The target was a peptidase S26 domain-containing protein from Actinomycetota.

Target sequence: MATGQPGRRSPVRRFRVVEASMEPTLSPGDGVVAIRSRRARRGEIRVFEHPERPDFWLIKRVDHVRGDRFEAVSDNPGAGAVDSRVFGDVPIAGSYRVVWTVSAGR

Starting binder sequence: QKYADYIHLFEKYTEKAQNPKLAKILRKVVDILRKKEKGEDIEEEKKEVIEELNKLLEEMNEDDEDDMEIAAKLLSFFALDFDEDDEVQ

The two are predicted to dock like this:
Amino acid sequence: MATGQPGRRSPVRRFRVVEASMEPTLSPGDGVVAIRSRRARRGEIRVFEHPERPDFWLIKRVDHVRGDRFEAVSDNPGAGAVDSRVFGDVPIAGSYRVVWTVSAGR
Amino acid sequence: QKYADYIHLFEKYTEKAQNPKLAKILRKVVDILRKKEKGEDIEEEKKEVIEELNKLLEEMNEDDEDDMEIAAKLLSFFALDFDEDDEVQ
Repeated sequence: MATGQPGRRSPVRRFRVVEASMEPTLSPGDGVVAIRSRRARRGEIRVFEHPERPDFWLIKRVDHVRGDRFEAVSDNPGAGAVDSRVFGDVPIAGSYRVVWTVSAGR
Repeated sequence: QKYADYIHLFEKYTEKAQNPKLAKILRKVVDILRKKEKGEDIEEEKKEVIEELNKLLEEMNEDDEDDMEIAAKLLSFFALDFDEDDEVQ
């Protein structure tokens, strides 16, 4: 199969940003490449599946790291609060650390 | 010019890579960039490198995070297609 199907367990994944929650750092249309990583640190950007909604992927800044979980926060102060204020801390396991970004032409 | 900056960058990654297959791929990339600088057609070699990188990434795990990051950046440099990627919010 050469359809580019998502490797849900792939150590490297690619995502396209579709919302403004990480502005001005990332804007809709930007691409990101992320690696599965167990080493979470405050200040990095991670991609993770919403804790309660399968196949709903979120991209947020890591704030506090608490054991095997992290607090996810949006960079955009005007964005809706779909982050840890709503769903709590996120497991580090299964999340991806953003290591490369491609701007959509800004 | 801009190829010289990338050649320098990938030479540094070659020195840092722990996986011998990754280091070998990085040396190929440096050679490809030097050929491109001279105006040579490198599309077949580029395709081969992308295939080798994808195969290597399938062999890697989370314990190889530093090498995995290098490999992912290299794939991104060779123009990953984001149109078929998952969306994030």

All structures and all effects of mutations described here were inferred from computer predictions, not measured.

The first design had lysine in place of binder Glu62 and serine in place of Gln89, and predicted binding was reduced. Glu62 had formed salt bridges with target Arg36 and Arg38, while Gln89 had hydrogen-bonded to target Ser21, Trp57 and Lys60. Lysine beside two arginines may have been repelled, but the new complex was too uncertain to interpret. The starting sequence remained the working design.

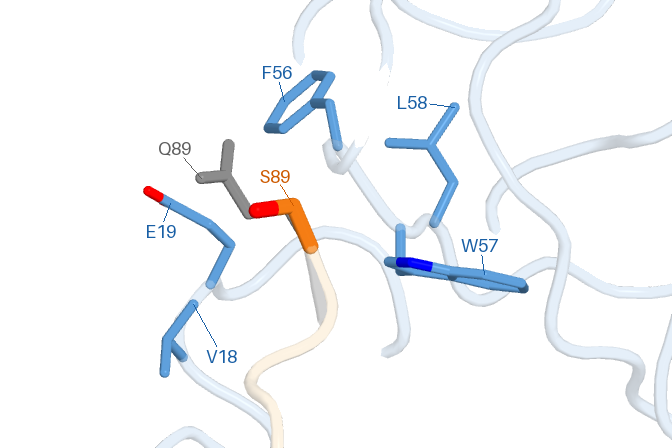
Serine in place of Gln89 near target Val18, Glu19, Phe56 and Trp57, with the old side chain gray, the new one orange and target residues blue. In every panel, a dashed line is a polar contact in that particular model; the discussion ignores those that don't recur across predictions.

With tyrosine in place of Phe82 and glutamate in place of Asp86, predicted binding was essentially unchanged. Tyrosine kept the loop's contacts with target Arg14 and Gly31 but lost Val33 and Val102. Glutamate preserved the salt bridge to target Arg13 and the backbone bond to Arg16. Neither mutation was kept.

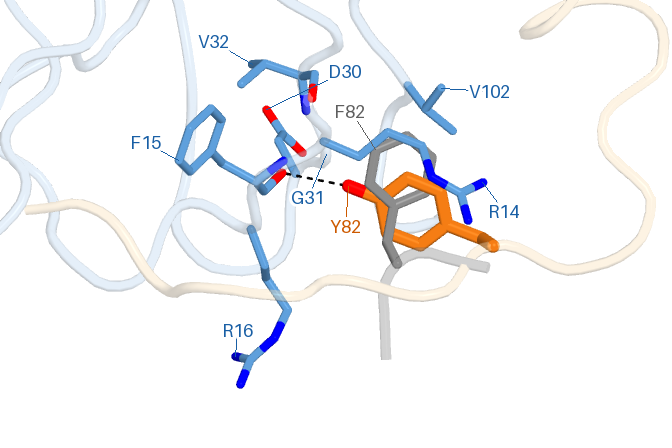
Tyrosine in place of Phe82, with target Arg14, Gly31, Val32 and Val102.

Tyrosine in place of Glu62, together with glutamine in place of Phe82, left the modelled interface about as good as before. Tyr62 traded both salt bridges for packing against target Pro11 and Arg36, and Gln82 only grazed target Arg14. Neither original side chain appeared essential at this stage, and the working design stood.

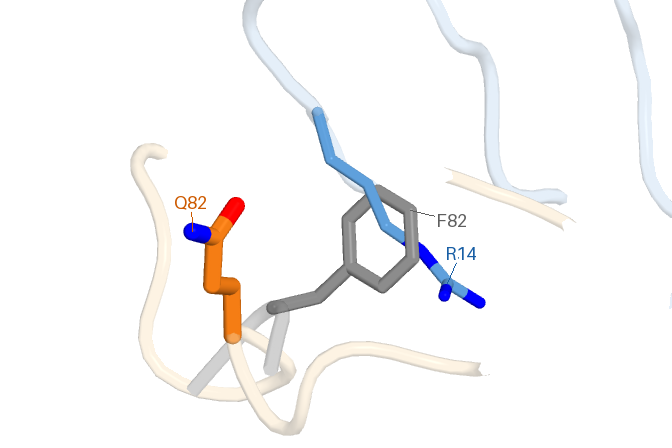
Glutamine in place of Phe82 near target Arg14, with the old binder overlaid on the new pose.

Glutamate in place of Phe82 and leucine in place of Glu87 made little difference to predicted binding and were dropped. Glu82 had no stable contact, and Leu87 lost the salt bridge to target Arg16 while still touching Val18. A new backbone hydrogen bond from binder Leu80 to target Arg14 may have partly compensated.

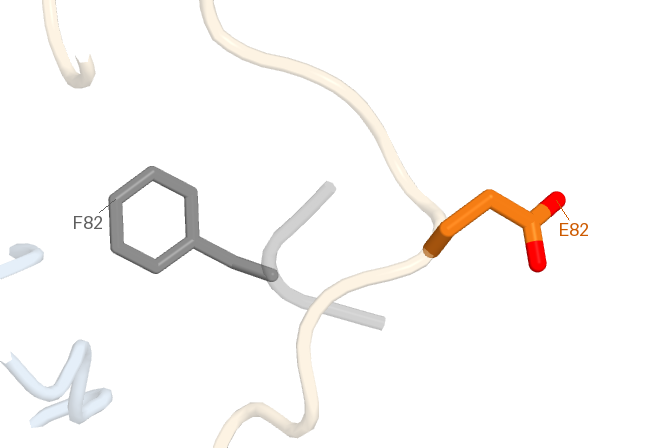
Glutamate in place of Phe82, with the old binder overlaid on the new pose and no target residue close enough to show.

A design with phenylalanine in place of Met68 and isoleucine in place of Gln89 was expected to bind about equally well. The ring on helix 4 added target Val12 to the existing contacts with Pro11 and Ile35. The terminal isoleucine shifted onto target Phe15, Val17 and Ile59, while binder Glu62 lost its salt bridge to target Arg38. This rearranged design was not adopted.

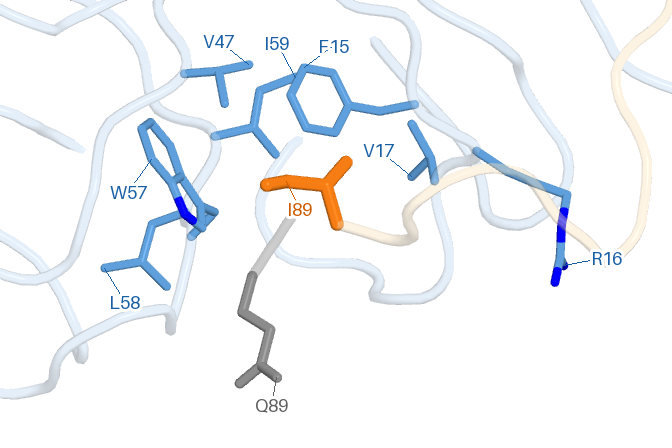
Isoleucine in place of Gln89 among target Phe15, Val17, Trp57 and Ile59, with the old binder overlaid on the new pose.

With alanine in place of Asp85, the modelled interface improved. Alanine still packed against target Arg14 and Phe15 but gave up the salt bridge to Arg14. No new contact explained the gain, although a small nonpolar group may sit more comfortably than a charge beside the phenylalanine ring. This became the working design.

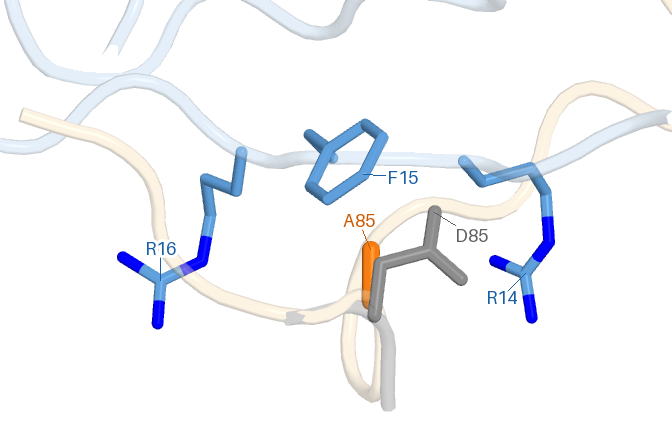
Alanine in place of Asp85, with target Arg14, Phe15 and Arg16.

Aspartate in place of Glu84 and glycine in place of Asp86 improved predicted binding, and both were carried forward. Glu84 had made no lasting contact, whereas the shorter aspartate formed a salt bridge with target Arg14. Gly86 lost the contacts with target Arg13 and Phe15 but added a backbone hydrogen bond to Arg14 alongside that to Arg16, extending the strand pairing. Either mutation could have contributed.

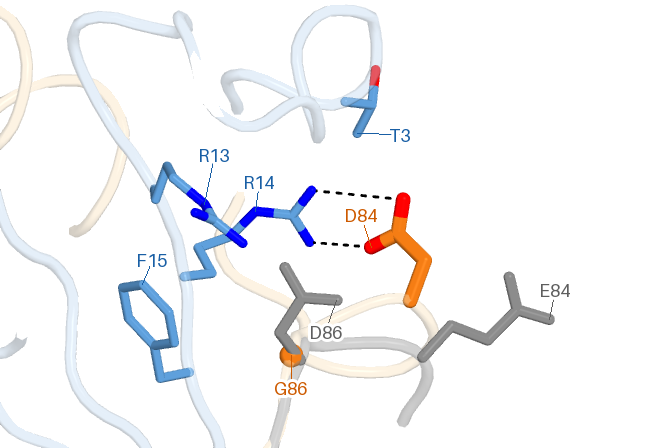
Glycine in place of Asp86 and aspartate in place of Glu84, with target Arg13, Arg14 and Phe15.

Glutamate in place of Gly86 had no clear effect on predicted binding. It restored the contacts with target Arg13 and Phe15 and kept both backbone bonds, suggesting that the main chain mattered more here than an acidic side chain. Glycine was retained.

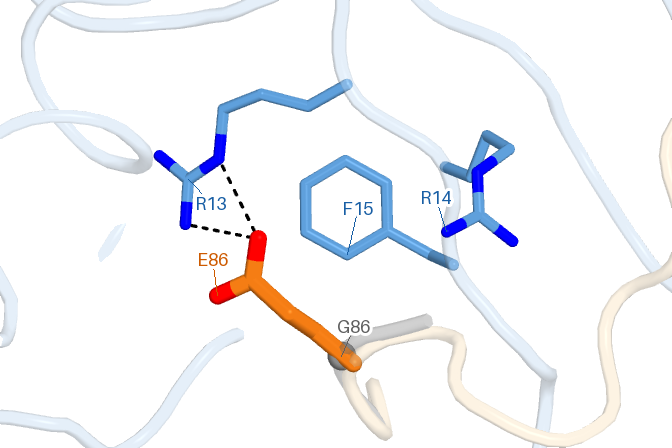
Glutamate in place of Gly86, with target Arg13, Arg14 and Phe15.

Glycine in place of both Val29 and Ser76 gave what was expected to be a stronger binder. Position 29, in helix 2, had no steady target contact before or after. Ser76 had packed against target Trp100; glycine touched it only lightly, while binder Tyr6 and Phe77 now packed against it. Removing the side chain may have made room for this aromatic cluster, although that mutation was not tested alone. Both glycines entered the working design.

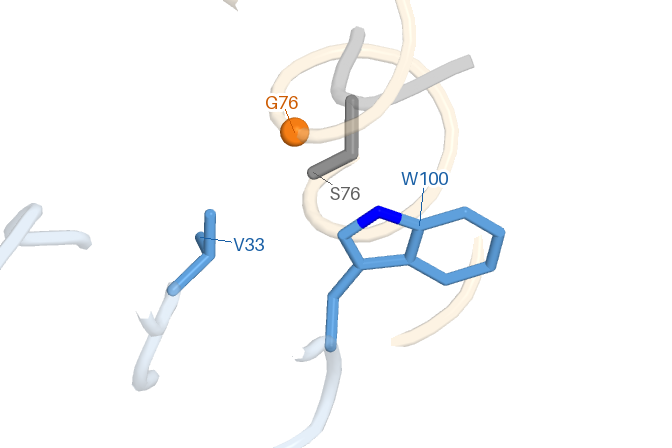
Glycine in place of Ser76, with target Val33 and Trp100.

With proline in place of Glu65 and isoleucine in place of Phe82, the modelled interface deteriorated sharply, and the pair was discarded. Glu65 had hydrogen-bonded to target Ser37 and paired with Arg97, while Phe82 had covered target Arg14, Gly31, Val32, Val33 and Val102. No reliable pose emerged. Since other replacements at 82 had been tolerated earlier, the loss of the helix 4 carboxylate was a plausible cause, but an unproven one.

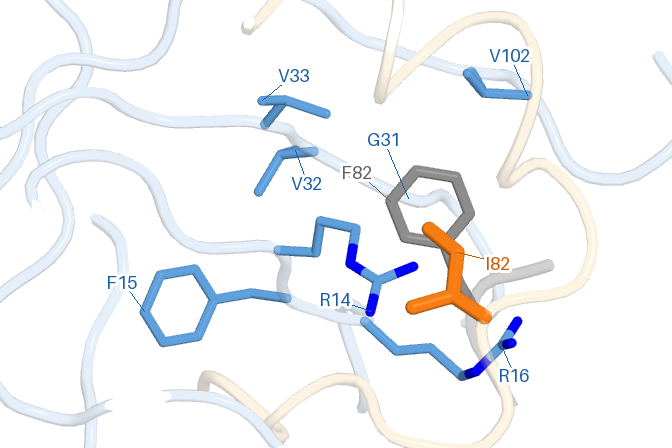
Isoleucine in place of Phe82, with target Arg14, Gly31, Val32, Val33 and Val102.

Predicted binding was improved by isoleucine in place of Ala79. Alanine had scarcely reached target Arg14, whereas the larger side chain packed against it, probably exploiting the nonpolar stem that arginine offers below its charged tip. The mutation was kept.

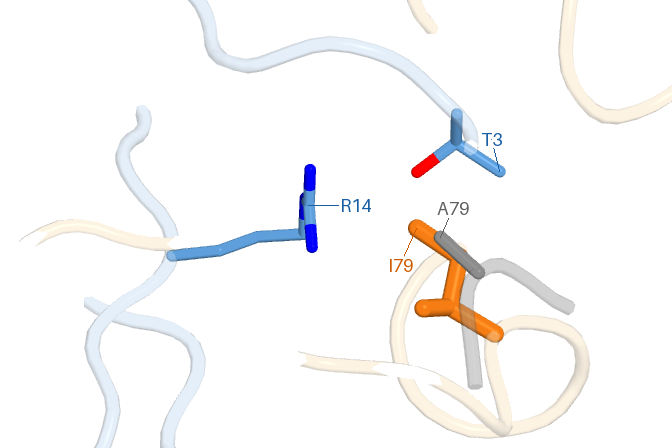
Isoleucine in place of Ala79, with target Thr3 and Arg14.

Alanine in place of Val88 left predicted binding much the same. It lost contact with target Val17, Val47 and Trp57 but retained Phe15, Ile59 and the backbone bonds to Arg16 and Val18, which may have sufficed to hold the strand. Valine stayed in the working design.

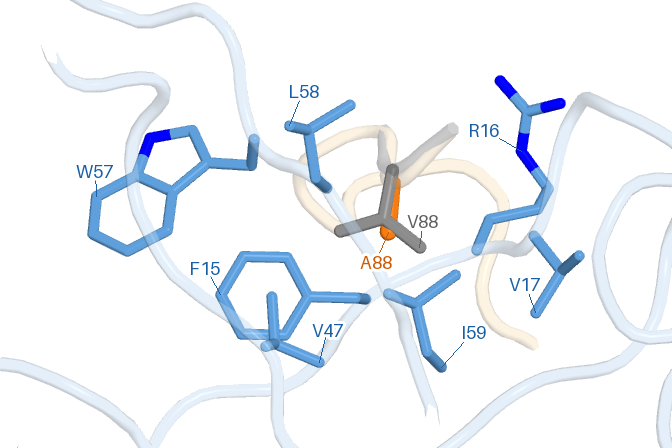
Alanine in place of Val88, with target Phe15, Val17, Val47, Trp57 and Ile59.

A design carrying arginine in place of Glu69 and tyrosine in place of Gly86 was expected to be a much weaker binder and was set aside. The salt bridge to target Arg97 gave way to two neighboring positive charges. Tyr86 kept its backbone bonds and gained contacts with target Phe15, Asp55 and Trp57, so repulsion at 69 seemed the likelier cause, though the two were not separated.

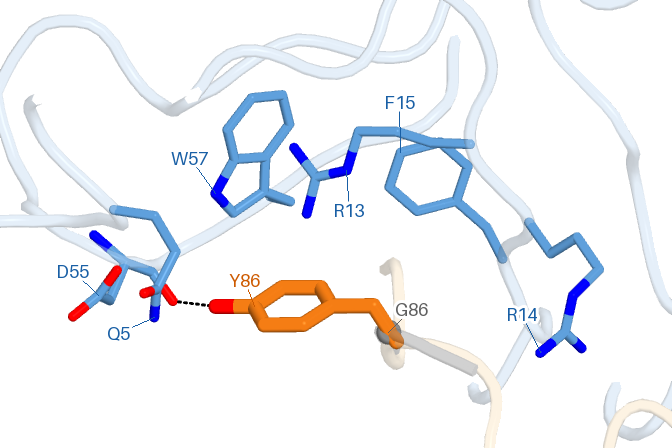
Tyrosine in place of Gly86, with target Arg14, Phe15, Asp55 and Trp57.

Lysine in place of Glu44 did not appreciably alter predicted binding. Neither residue at this helix 3 position engaged the target, which probably explained why the charge reversal was tolerated. It was not retained.

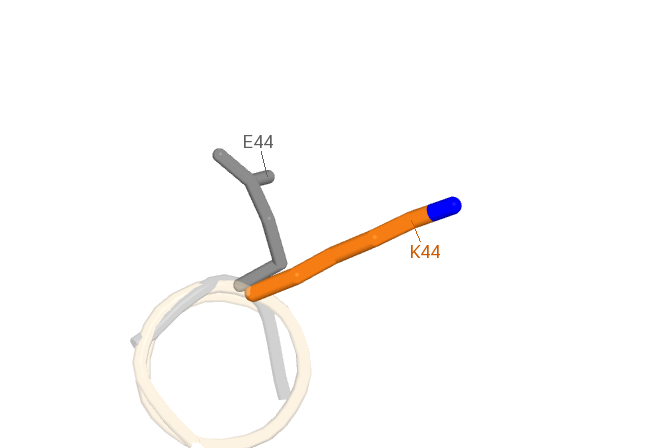
Lysine in place of Glu44, with no target residue close enough to show.

The modelled interface improved with isoleucine in place of Leu57 and leucine in place of Met68. Ile57, in helix 3, added target Pro11 to its contact with Val12, while Leu68 added Val12 to Pro11 and Ile35. Binder Met60 also gained a backbone hydrogen bond to target Arg8, although Glu62 lost target Arg38. The branched side chains may together have enclosed the nonpolar patch more snugly, and both were carried forward.

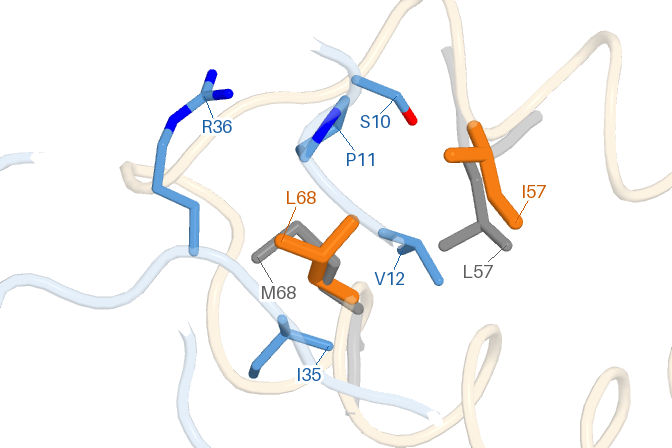
Leucine in place of Met68 and isoleucine in place of Leu57, with target Pro11, Val12 and Ile35.

For leucine in place of Phe77 and glycine in place of Asp81, predicted binding was about the same. Leucine still packed on target Trp100, now joined by binder Phe10, and the hydrogen bond from position 81 to target Arg14 survived, as it used the backbone. The working design was left as it was.

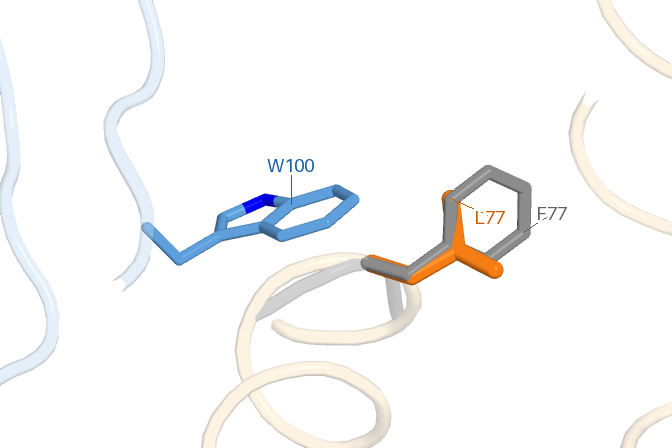
Leucine in place of Phe77, with target Trp100.

Leucine in place of Glu62 and asparagine in place of Glu65 greatly reduced predicted binding. Leu62 lost the salt bridge to target Arg36, and Asn65 kept none of the links to target Ser37, Arg39 and Arg97. New contacts from binder Asp63 and Asp64 evidently did not compensate. Because uncharged tyrosine had earlier been tolerated at 62, Glu65 seemed the costlier loss. Both glutamates were retained.

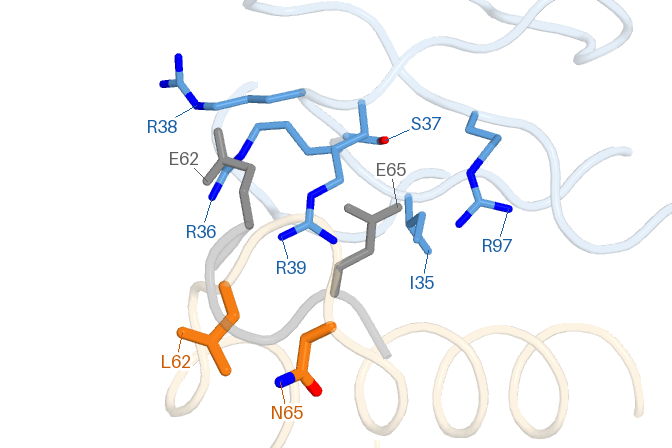
Asparagine in place of Glu65 and leucine in place of Glu62, with target Arg36, Ser37, Arg39 and Arg97.

With arginine in place of Leu68 and leucine in place of Phe82, the modelled interface deteriorated markedly. Arg68 still touched target Ile35 and hydrogen-bonded to the Arg36 backbone, but it left Pro11 and Val12, and Leu82 made no persistent contact. A positive charge probably suited a nonpolar patch bordered by arginines poorly, though the loss of Phe82 may also have counted. Neither mutation was adopted.

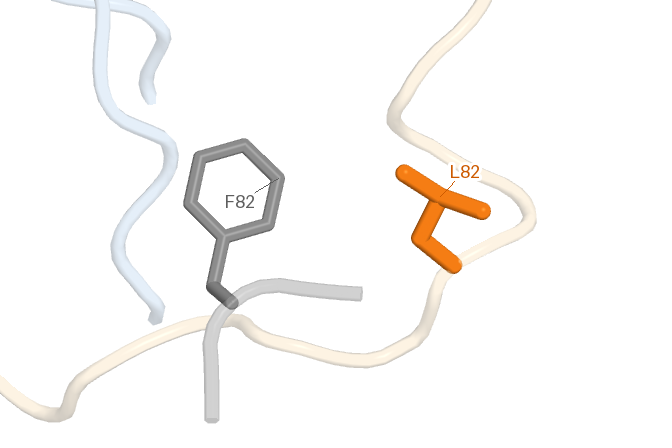
Leucine in place of Phe82, with the old binder overlaid on the new pose and no target residue close enough to show.

The best design overall therefore carried Gly29, Ile57, Leu68, Gly76, Ile79, Asp84, Ala85 and Gly86. Its interface was confidently modelled, and it was expected to be a far stronger binder than the starting sequence.

Final binder sequence: QKYADYIHLFEKYTEKAQNPKLAKILRKGVDILRKKEKGEDIEEEKKEVIEELNKLIEEMNEDDEDDLEIAAKLLGFFILDFDDAGEVQ

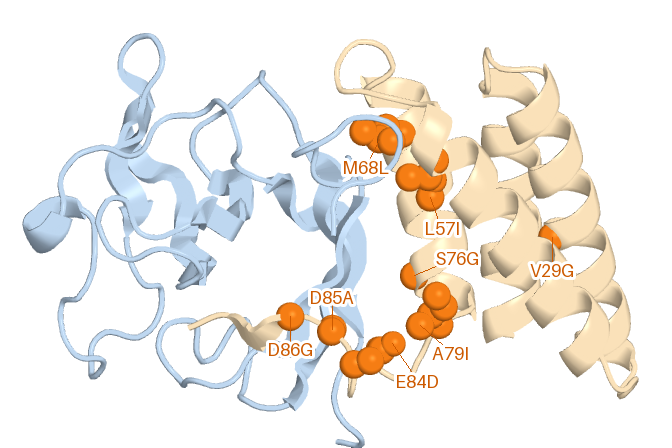
The final complex, with the target pale blue, the binder pale orange and side chains that differ from the start as orange spheres.

The predictions favored a binder that met this arginine-rich target with acidic residues at 65 and 69, facing target Arg39 and Arg97, and branched nonpolar residues at 57 and 68, covering target Pro11, Val12 and Ile35. Around target Trp100, they favored glycine at binder position 76 with hydrophobic neighbors at 6 and 77. Target Arg14 was best served by isoleucine at binder position 79, aspartate at 84 and alanine at 85. Binder residues 86 to 88 paired with the target strand through the backbone and allowed some side-chain variety.

The designs to avoid, on these predictions, were those that removed the carboxylate at binder position 65 or put a positive charge at 62, 68 or 69, although each such mutation was tested only alongside another. Phe82 was dispensable early but was replaced in two later designs with large predicted losses, so keeping it appeared the safer choice.